Shaping an antibody around a proline in an acidic loop

A proline sits among acidic residues in a loop of a DUF6455 domain-containing protein from Roseivivax, offering a small nonpolar ring in a charged neighbourhood. This protein is our target, and the binder is an antibody Fv. All structures and outcomes here come from computer predictions, and none has been confirmed by experiment.

The target sequence: MRPQPLGDPRRHLMRVRRMAKAIGADPAAARNSGVIEHAEWAEIVTRCRSCGAPERCDDWLDAHEESPDAMPGCLNARILEKLKP

The starting antibody: VH: EVQLQESGPSLVKPSQTLSLTCSVTGDSITNQFWSWIRKFPGNKLEYMGYISRRGKTEYHPSLKSRISITRDTSKNQYYLQLNSVTTEDTATYYCASLTKPVWGAGTTVTVSS VL: DIVLTQSPATLSVTPGDSVSLSCRASQSIFSALHWYQQKSHESPRLLIKYVDLLLSGIPSRFSGSGSGTDFTLSINSVETEDFGMYFCQQSDETPRTFGGGTKLEIK

Modelled complex:
Amino acid sequence: MRPQPLGDPRRHLMRVRRMAKAIGADPAAARNSGVIEHAEWAEIVTRCRSCGAPERCDDWLDAHEESPDAMPGCLNARILEKLKP
Amino acid sequence: EVQLQESGPSLVKPSQTLSLTCSVTGDSITNQFWSWIRKFPGNKLEYMGYISRRGKTEYHPSLKSRISITRDTSKNQYYLQLNSVTTEDTATYYCASLTKPVWGAGTTVTVSS
Amino acid sequence: DIVLTQSPATLSVTPGDSVSLSCRASQSIFSALHWYQQKSHESPRLLIKYVDLLLSGIPSRFSGSGSGTDFTLSINSVETEDFGMYFCQQSDETPRTFGGGTKLEIK
């Protein structure tokens, strides 16, 4: 089976930001404090772009303004946990 | 430092309602997800449910018909009510934050005639 | 409900031994697996979130690995304060569930 092309970078950037906000992670504060660097942020967005369920993610984000955990199956759940204050 | 303290009766009769209070200090009740967990005799842990930062609740499906988790932001407390208890509800009950992992010391509740 | 099966139920060791504790999930939970320690007369203590993220203050002799359905907590050179119960817990699906526990005891 051929590799799938990566999803749209702008749409996935917004998904990462919405997921972070929903679970209480703060990527901007983490970058400003040096917890993560620009390259690590780019990796998070690229990982999200490889997700096979972007429409399910959008539906989940629409239903969860706040959640203690990332959406089931989110590829960034572990790294976003590190970005909580 | 965030601290949690459970309070309530240690003995409840079958068919009554178990009511527990968790008092939170060192953080506002609106800043975290606050949960109730219980440990049965035999070391089985059960996650009962939580109340969110915005006051929304999520419950274990097997308890949904008889559990209520509420809060009082002016007292910085949240509560567990478990209706229609049986001896199988005998356990040590813990309050805990979900995301800032702090647990209370636990309170043992026995359901007996 | 996602069932977490921990093995062995009891593990008897001498301080200084290295051990591995197993947690198997009834379906894939990706990396949403966490490890707790509970000593006698204490509340549970979170050791590891998301398979391998050690919480602040947890000794480096603790580590975690695995993904999907098979997960391991490892303790390199067990110390006397490590004896007690260990539980895995999943947060992938509601309800959140715990494993049945592994008792780590002195031989």

Numbering runs sequentially along each chain. Antibody positions are marked heavy or light, and unmarked residues belong to the target.

The proline is P68, and heavy F33, Y50, L98 and T99 gather around it. Heavy CDR-H2 meets the neighbouring E65 and E66. The light chain pairs with D69, covers P72 and G73, and reaches a helix carrying R78 and E81. Each design modifies the best design so far and is compared with it.

The first design is heavy F33W + S52T. Heavy F33, in CDR-H1, lies against E66, S67 and P68, while heavy S52, in CDR-H2, hydrogen bonds to E66. Predicted binding is sharply reduced, and the complex cannot be modelled with confidence. Both replacements are bulkier and may crowd the loop, though neither can be blamed individually.

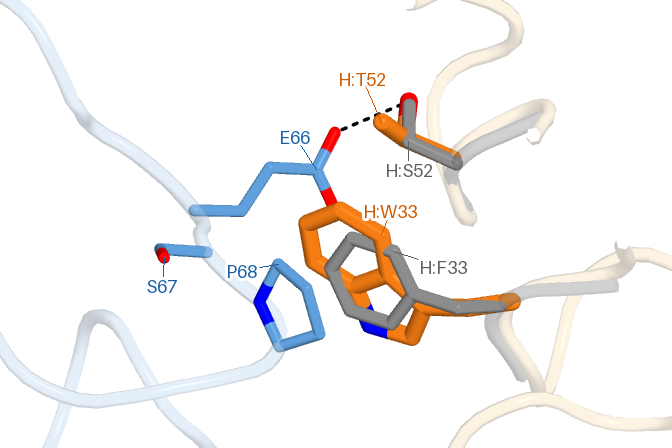
Heavy F33W + S52T beside E66, S67 and P68, with old side chains in gray, new ones in orange and target residues in blue. Only one of the repeated predictions is pictured each time, with dashes for its possible hydrogen bonds; the text counts only contacts that most of the models share.

Next comes heavy P101H + light S31W + light D92A. Heavy P101, in CDR-H3, has no lasting contact, light S31 in CDR-L1 grazes R78, and light D92 in CDR-L3 rests on P72. Predicted affinity is higher, making this the best design so far. The tryptophan lies on G73 and L75, the histidine brushes E81, and the alanine only skims P72. Light K49 also gains a salt bridge to D69. Covering more nonpolar surface and removing an acid near an acidic loop could both help, but their contributions cannot be separated.

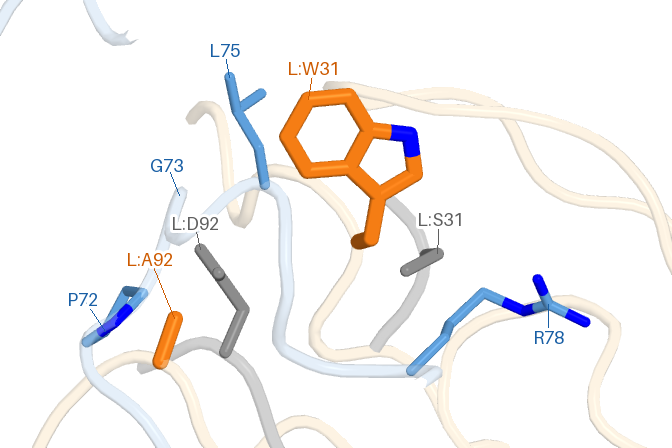
Light D92A + S31W with P72, G73, L75 and R78.

Heavy F33N + light F30D + light D52T replaces the ring on E66, S67 and P68, the CDR-L1 ring on P72 and G73, and the CDR-L2 aspartate that forms a salt bridge with R78. This design is predicted to bind far more weakly, and no reliable arrangement of the complex emerges. Giving up aromatic packing and a charge pair together is probably too costly.

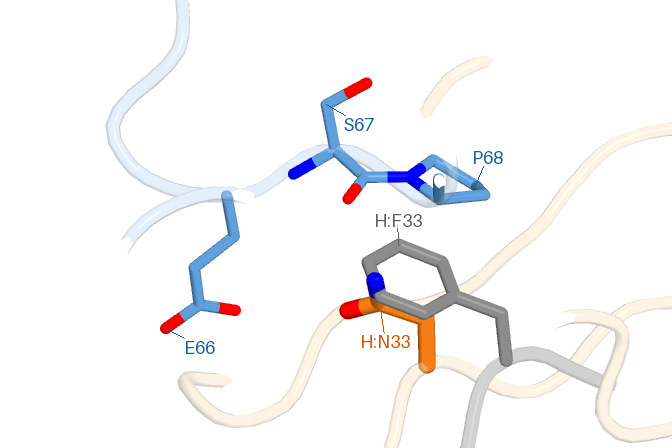
Heavy F33N beside E66, S67 and P68.

Light A92T changes the alanine at the edge of P72. Predicted binding is essentially unchanged, so the alanine stays. Threonine makes the same faint contact, suggesting that there is room for it but little for its hydroxyl to do.

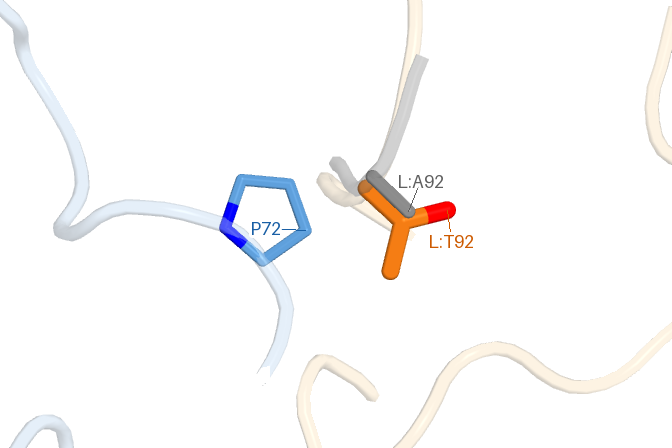
Light A92T next to P72.

Heavy K56R swaps a CDR-H2 lysine that just reaches E66. The predicted effect is neutral, and lysine is kept. Arginine brushes E65 and E66, apparently too loosely for its broader charged tip to matter.

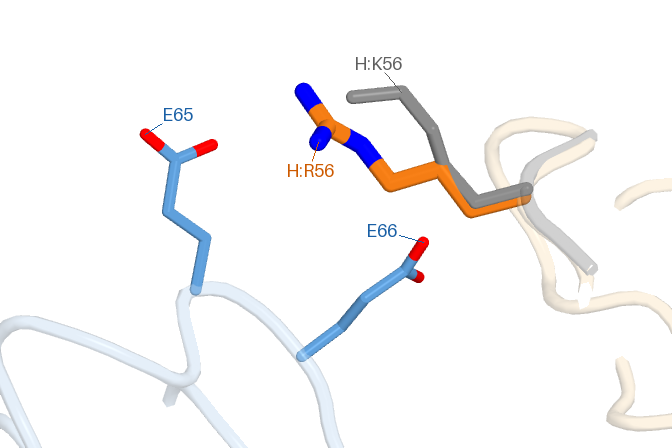
Heavy K56R near E65 and E66.

In heavy R54K + light A32S, the outgoing arginine lies along E65 and E66, with a salt bridge to the former and a backbone hydrogen bond to the latter. The alanine, in CDR-L1, has no steady partner. Predicted binding is improved, and both changes are carried forward. Lysine preserves the salt bridge and backbone bond, while serine comes just within reach of P72. These small differences do not readily explain the gain.

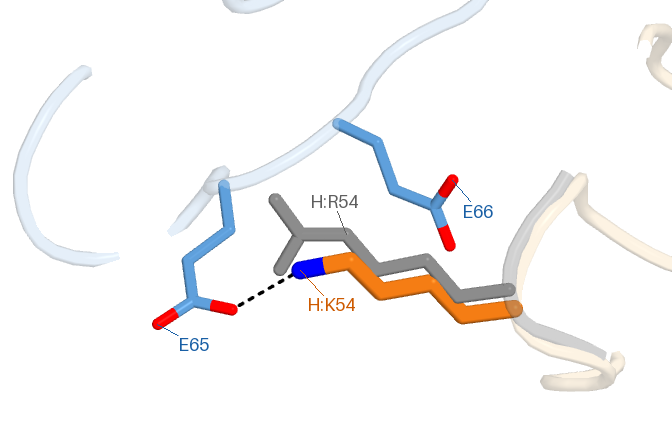
Heavy R54K with E65 and E66.

The next design is heavy K54R + light F30Y + light W31E. The lysine pairs with E65 and the phenylalanine covers P72 and G73. The tryptophan now spans G73, C74, L75 and R78, and hydrogen bonds to the C74 backbone. Predicted affinity is about the same, and nothing is adopted. Arginine still pairs with E65, tyrosine covers the same patch, and glutamate forms a salt bridge with R78. That new pair may offset the lost tryptophan packing, or the packing may matter less than it appears to.

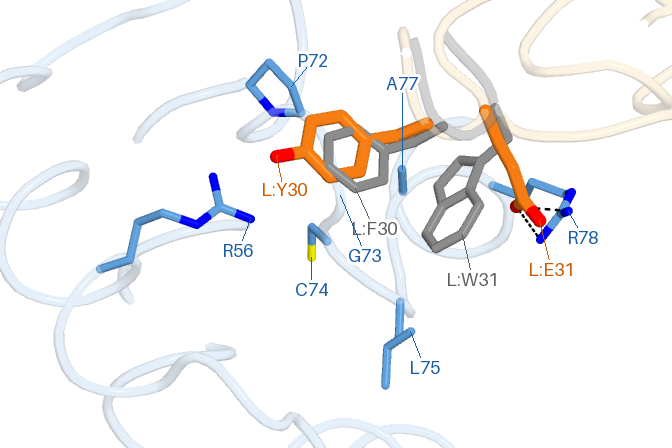
Light W31E + F30Y with target residues including P72, G73, C74, L75 and R78.

Heavy K54L removes the charge that pairs with E65. Predicted binding holds level, and lysine remains. Leucine lies against E65 and E66 and keeps the backbone bond to E66, while heavy R53 gains a salt bridge to E66 and a hydrogen bond to the A22 backbone. The E65 charge pair seems dispensable, perhaps because the neighbouring arginine compensates.

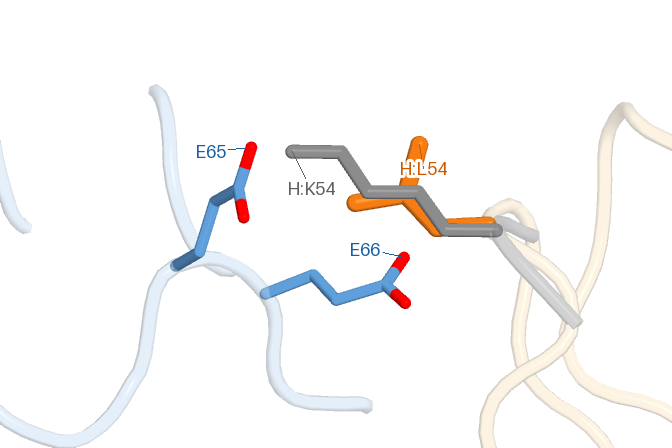
Heavy K54L against E65 and E66.

Heavy Y50D + heavy K54S + light A92Q alters the CDR-H2 tyrosine on P68, the lysine at E65 and E66, and the alanine now resting on P72. The predicted effect is strongly negative. Aspartate loses hold of P68, serine hydrogen bonds to E66, and glutamine merely grazes P72 and G73, which light F30 stops covering. Trading a ring for a negative charge beside an acidic loop is a plausible cause, although the other changes may share the blame.

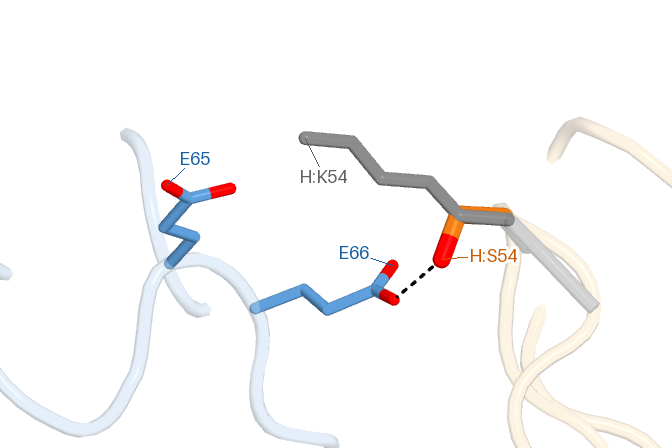
Heavy K54S beside E65 and E66.

Heavy Y50W puts a larger ring in place of that same tyrosine on P68. Predicted affinity hardly moves, so tyrosine is retained. Tryptophan also packs on P68. Proline rings sit well against aromatic faces, and either residue seems able to supply one.

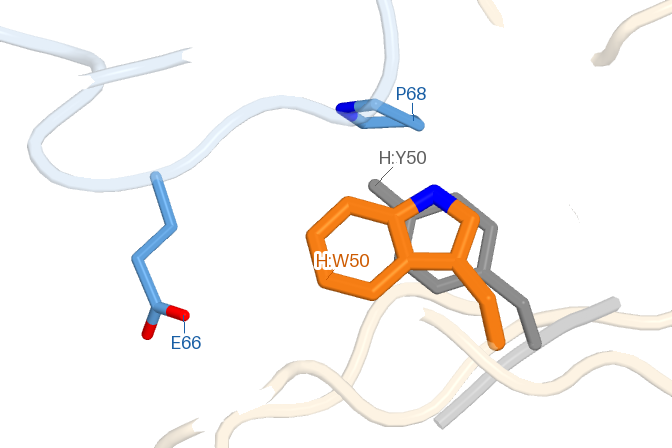
Heavy Y50W with E66 and P68.

Heavy S52Y + light S32G replaces two serines, the heavy one hydrogen bonded to E66 and the light one at the fringe of P72. The design is predicted to bind more weakly and is set aside. Tyrosine touches E66 without the hydrogen bond, glycine makes no steady contact, and light W31 loses its hold on C74. The cost could come from the missing bond, a looser CDR-L1, or both.

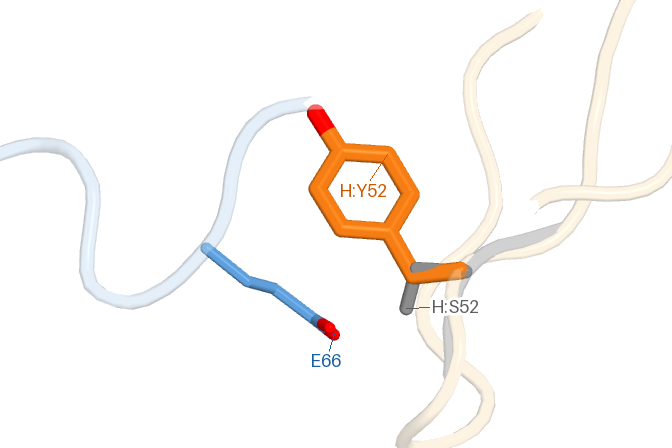
Heavy S52Y next to E66.

Light Y50P changes a CDR-L2 tyrosine that packs on A77, R78 and E81, hydrogen bonds to the A70 backbone, and bonds to R78 through its own backbone. Predicted binding is reduced. Proline still touches R78 and E81, but those hydrogen bonds disappear, as do the salt bridge from light K49 to E81 and the contact between light W31 and C74. Proline probably lacks the reach to link the target's loop and helix, and its constrained backbone may disturb its neighbours.

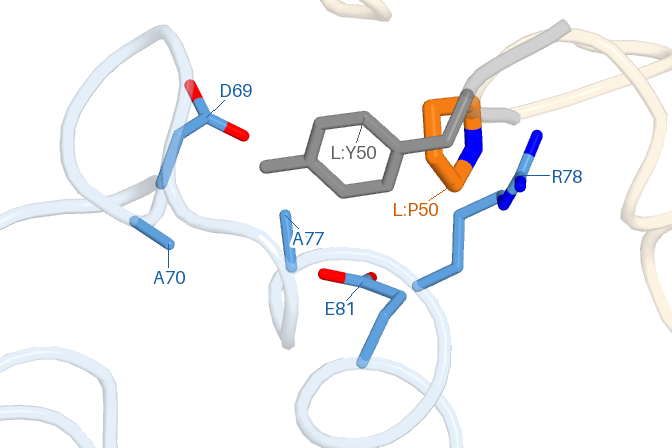
Light Y50P with D69, A70, A77, R78 and E81.

Light F30Y, now by itself, adds a hydroxyl to the ring over P72 and G73. There is no clear change in predicted affinity, and phenylalanine stays. Tyrosine covers the same residues, so the ring seems to be the useful part. Light W31 loses its C74 contacts here too, at no evident cost.

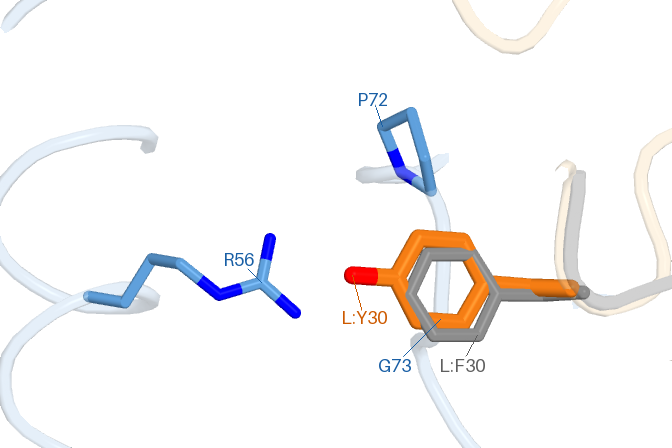
Light F30Y with R56, P72 and G73.

Light W31K replaces the tryptophan lying across G73, C74, L75 and R78. Predicted binding is about unchanged, and the tryptophan is kept. Lysine finds no stable partner, though light Y50 gains a hydrogen bond to D69 and light L53 packs on R78. Those adjustments may compensate, but the tryptophan looks less essential than its broad footprint suggests.

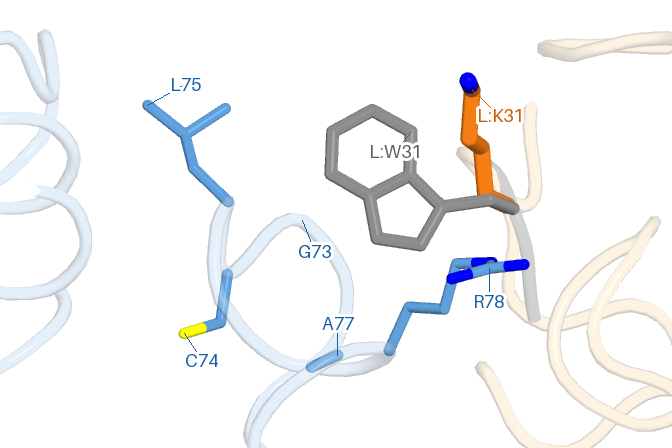
Light W31K beside G73, C74, L75, A77 and R78.

Heavy L98I + heavy K100P + light S32N changes the CDR-H3 leucine on P68, the nearby lysine that hydrogen bonds to the P85 backbone, and the serine by P72. Predicted affinity is lower, so none is adopted. Isoleucine still meets P68, but the new proline has no lasting contact and heavy T99 slips off P68. Asparagine only brushes A70, P72 and G73. A reshaped CDR-H3 could account for the loss, though the changes are not tested separately.

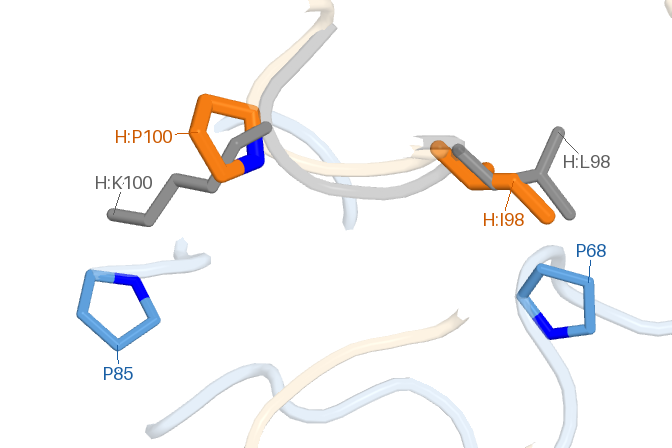
Heavy L98I + K100P with P68 and P85.

Heavy K54H returns to the lysine that pairs with E65 and touches E66. The predicted effect is negligible, leaving lysine in place. Histidine gives up the salt bridge but bonds to E66 through both side chain and backbone. Heavy R53 picks up the same contacts as it does with leucine, again suggesting that this loop can adapt.

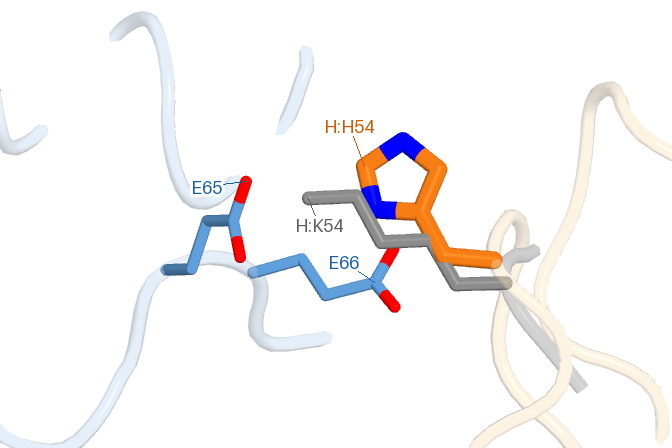
Heavy K54H near E65 and E66.

Heavy K54R, on its own, restores the original residue in place of the lysine at E65 and E66. Predicted binding stays about the same, and lysine remains. Arginine makes matching contacts. Since undoing this half of heavy R54K + light A32S costs nothing evident, the earlier gain probably comes from light S32, despite its faint contact with the target.

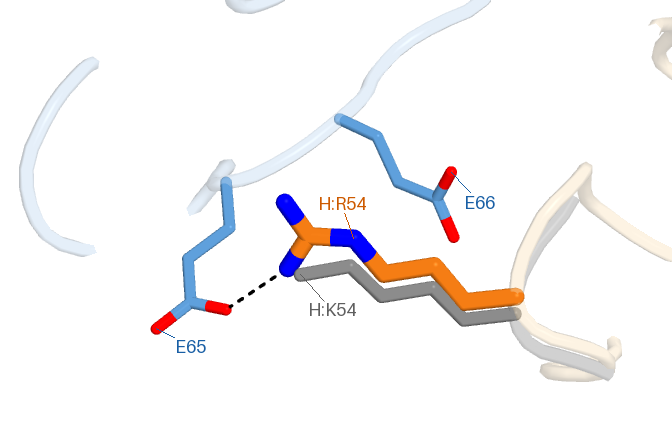
Heavy K54R with E65 and E66.

Light V51A trims a CDR-L2 valine that only grazes R78. The design is predicted to bind more tightly and becomes the best design so far. Alanine is just as marginal a contact, but light L53 now packs on R78 and heavy H101 hydrogen bonds to E81. The smaller side chain may let the antibody settle more closely against the helix.

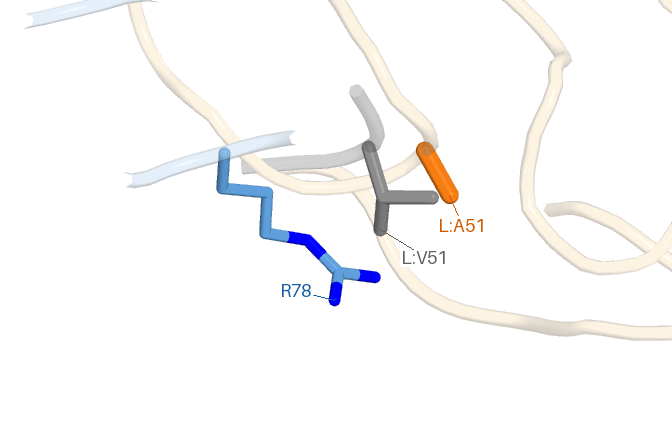
Light V51A beside R78.

That design is the best overall. It carries heavy R54K + P101H and light S31W + A32S + V51A + D92A. Its interface is modelled with confidence, and its predicted binding is greatly improved over the start.

The final antibody: VH: EVQLQESGPSLVKPSQTLSLTCSVTGDSITNQFWSWIRKFPGNKLEYMGYISRKGKTEYHPSLKSRISITRDTSKNQYYLQLNSVTTEDTATYYCASLTKHVWGAGTTVTVSS VL: DIVLTQSPATLSVTPGDSVSLSCRASQSIFWSLHWYQQKSHESPRLLIKYADLLLSGIPSRFSGSGSGTDFTLSINSVETEDFGMYFCQQSAETPRTFGGGTKLEIK

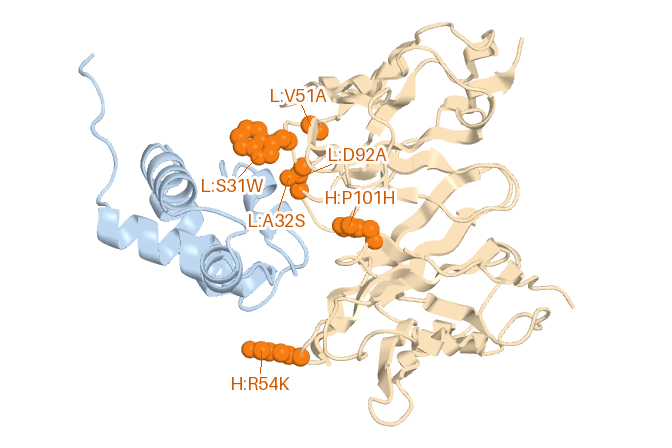
The whole final complex, with the target in pale blue, the antibody in pale orange and side chains that differ from the start as orange spheres.

Around P68, the predictions favor aromatic cover, with phenylalanine at heavy 33 and tyrosine or tryptophan at heavy 50, supported by heavy L98 and T99. Beside E66, the best design keeps a small hydrogen-bonding serine at heavy 52 and an arginine at heavy 53. Heavy 54 accepts lysine, arginine, leucine or histidine, so it need not be charged.

On the light chain, the predictions favor a ring at position 30 over P72 and G73, serine at 32, tyrosine at 50 to link loop and helix, and alanine over valine at 51. The best design also matches the target's charges, with light K49 and R96 at D69, light K49 at E81 and light D52 at R78, though none of these is tested alone. Light 31 tolerates very different side chains, and light 92 takes alanine or threonine.

The clearest single change to avoid is proline at light 50. Combinations that replace heavy F33, enlarge heavy S52, put an acid at heavy 50 or place a proline at heavy 100 also lower predicted affinity, with the individual causes unresolved. Overall, the predictions favor preserving the rings over the target's prolines and refining the small residues nearby.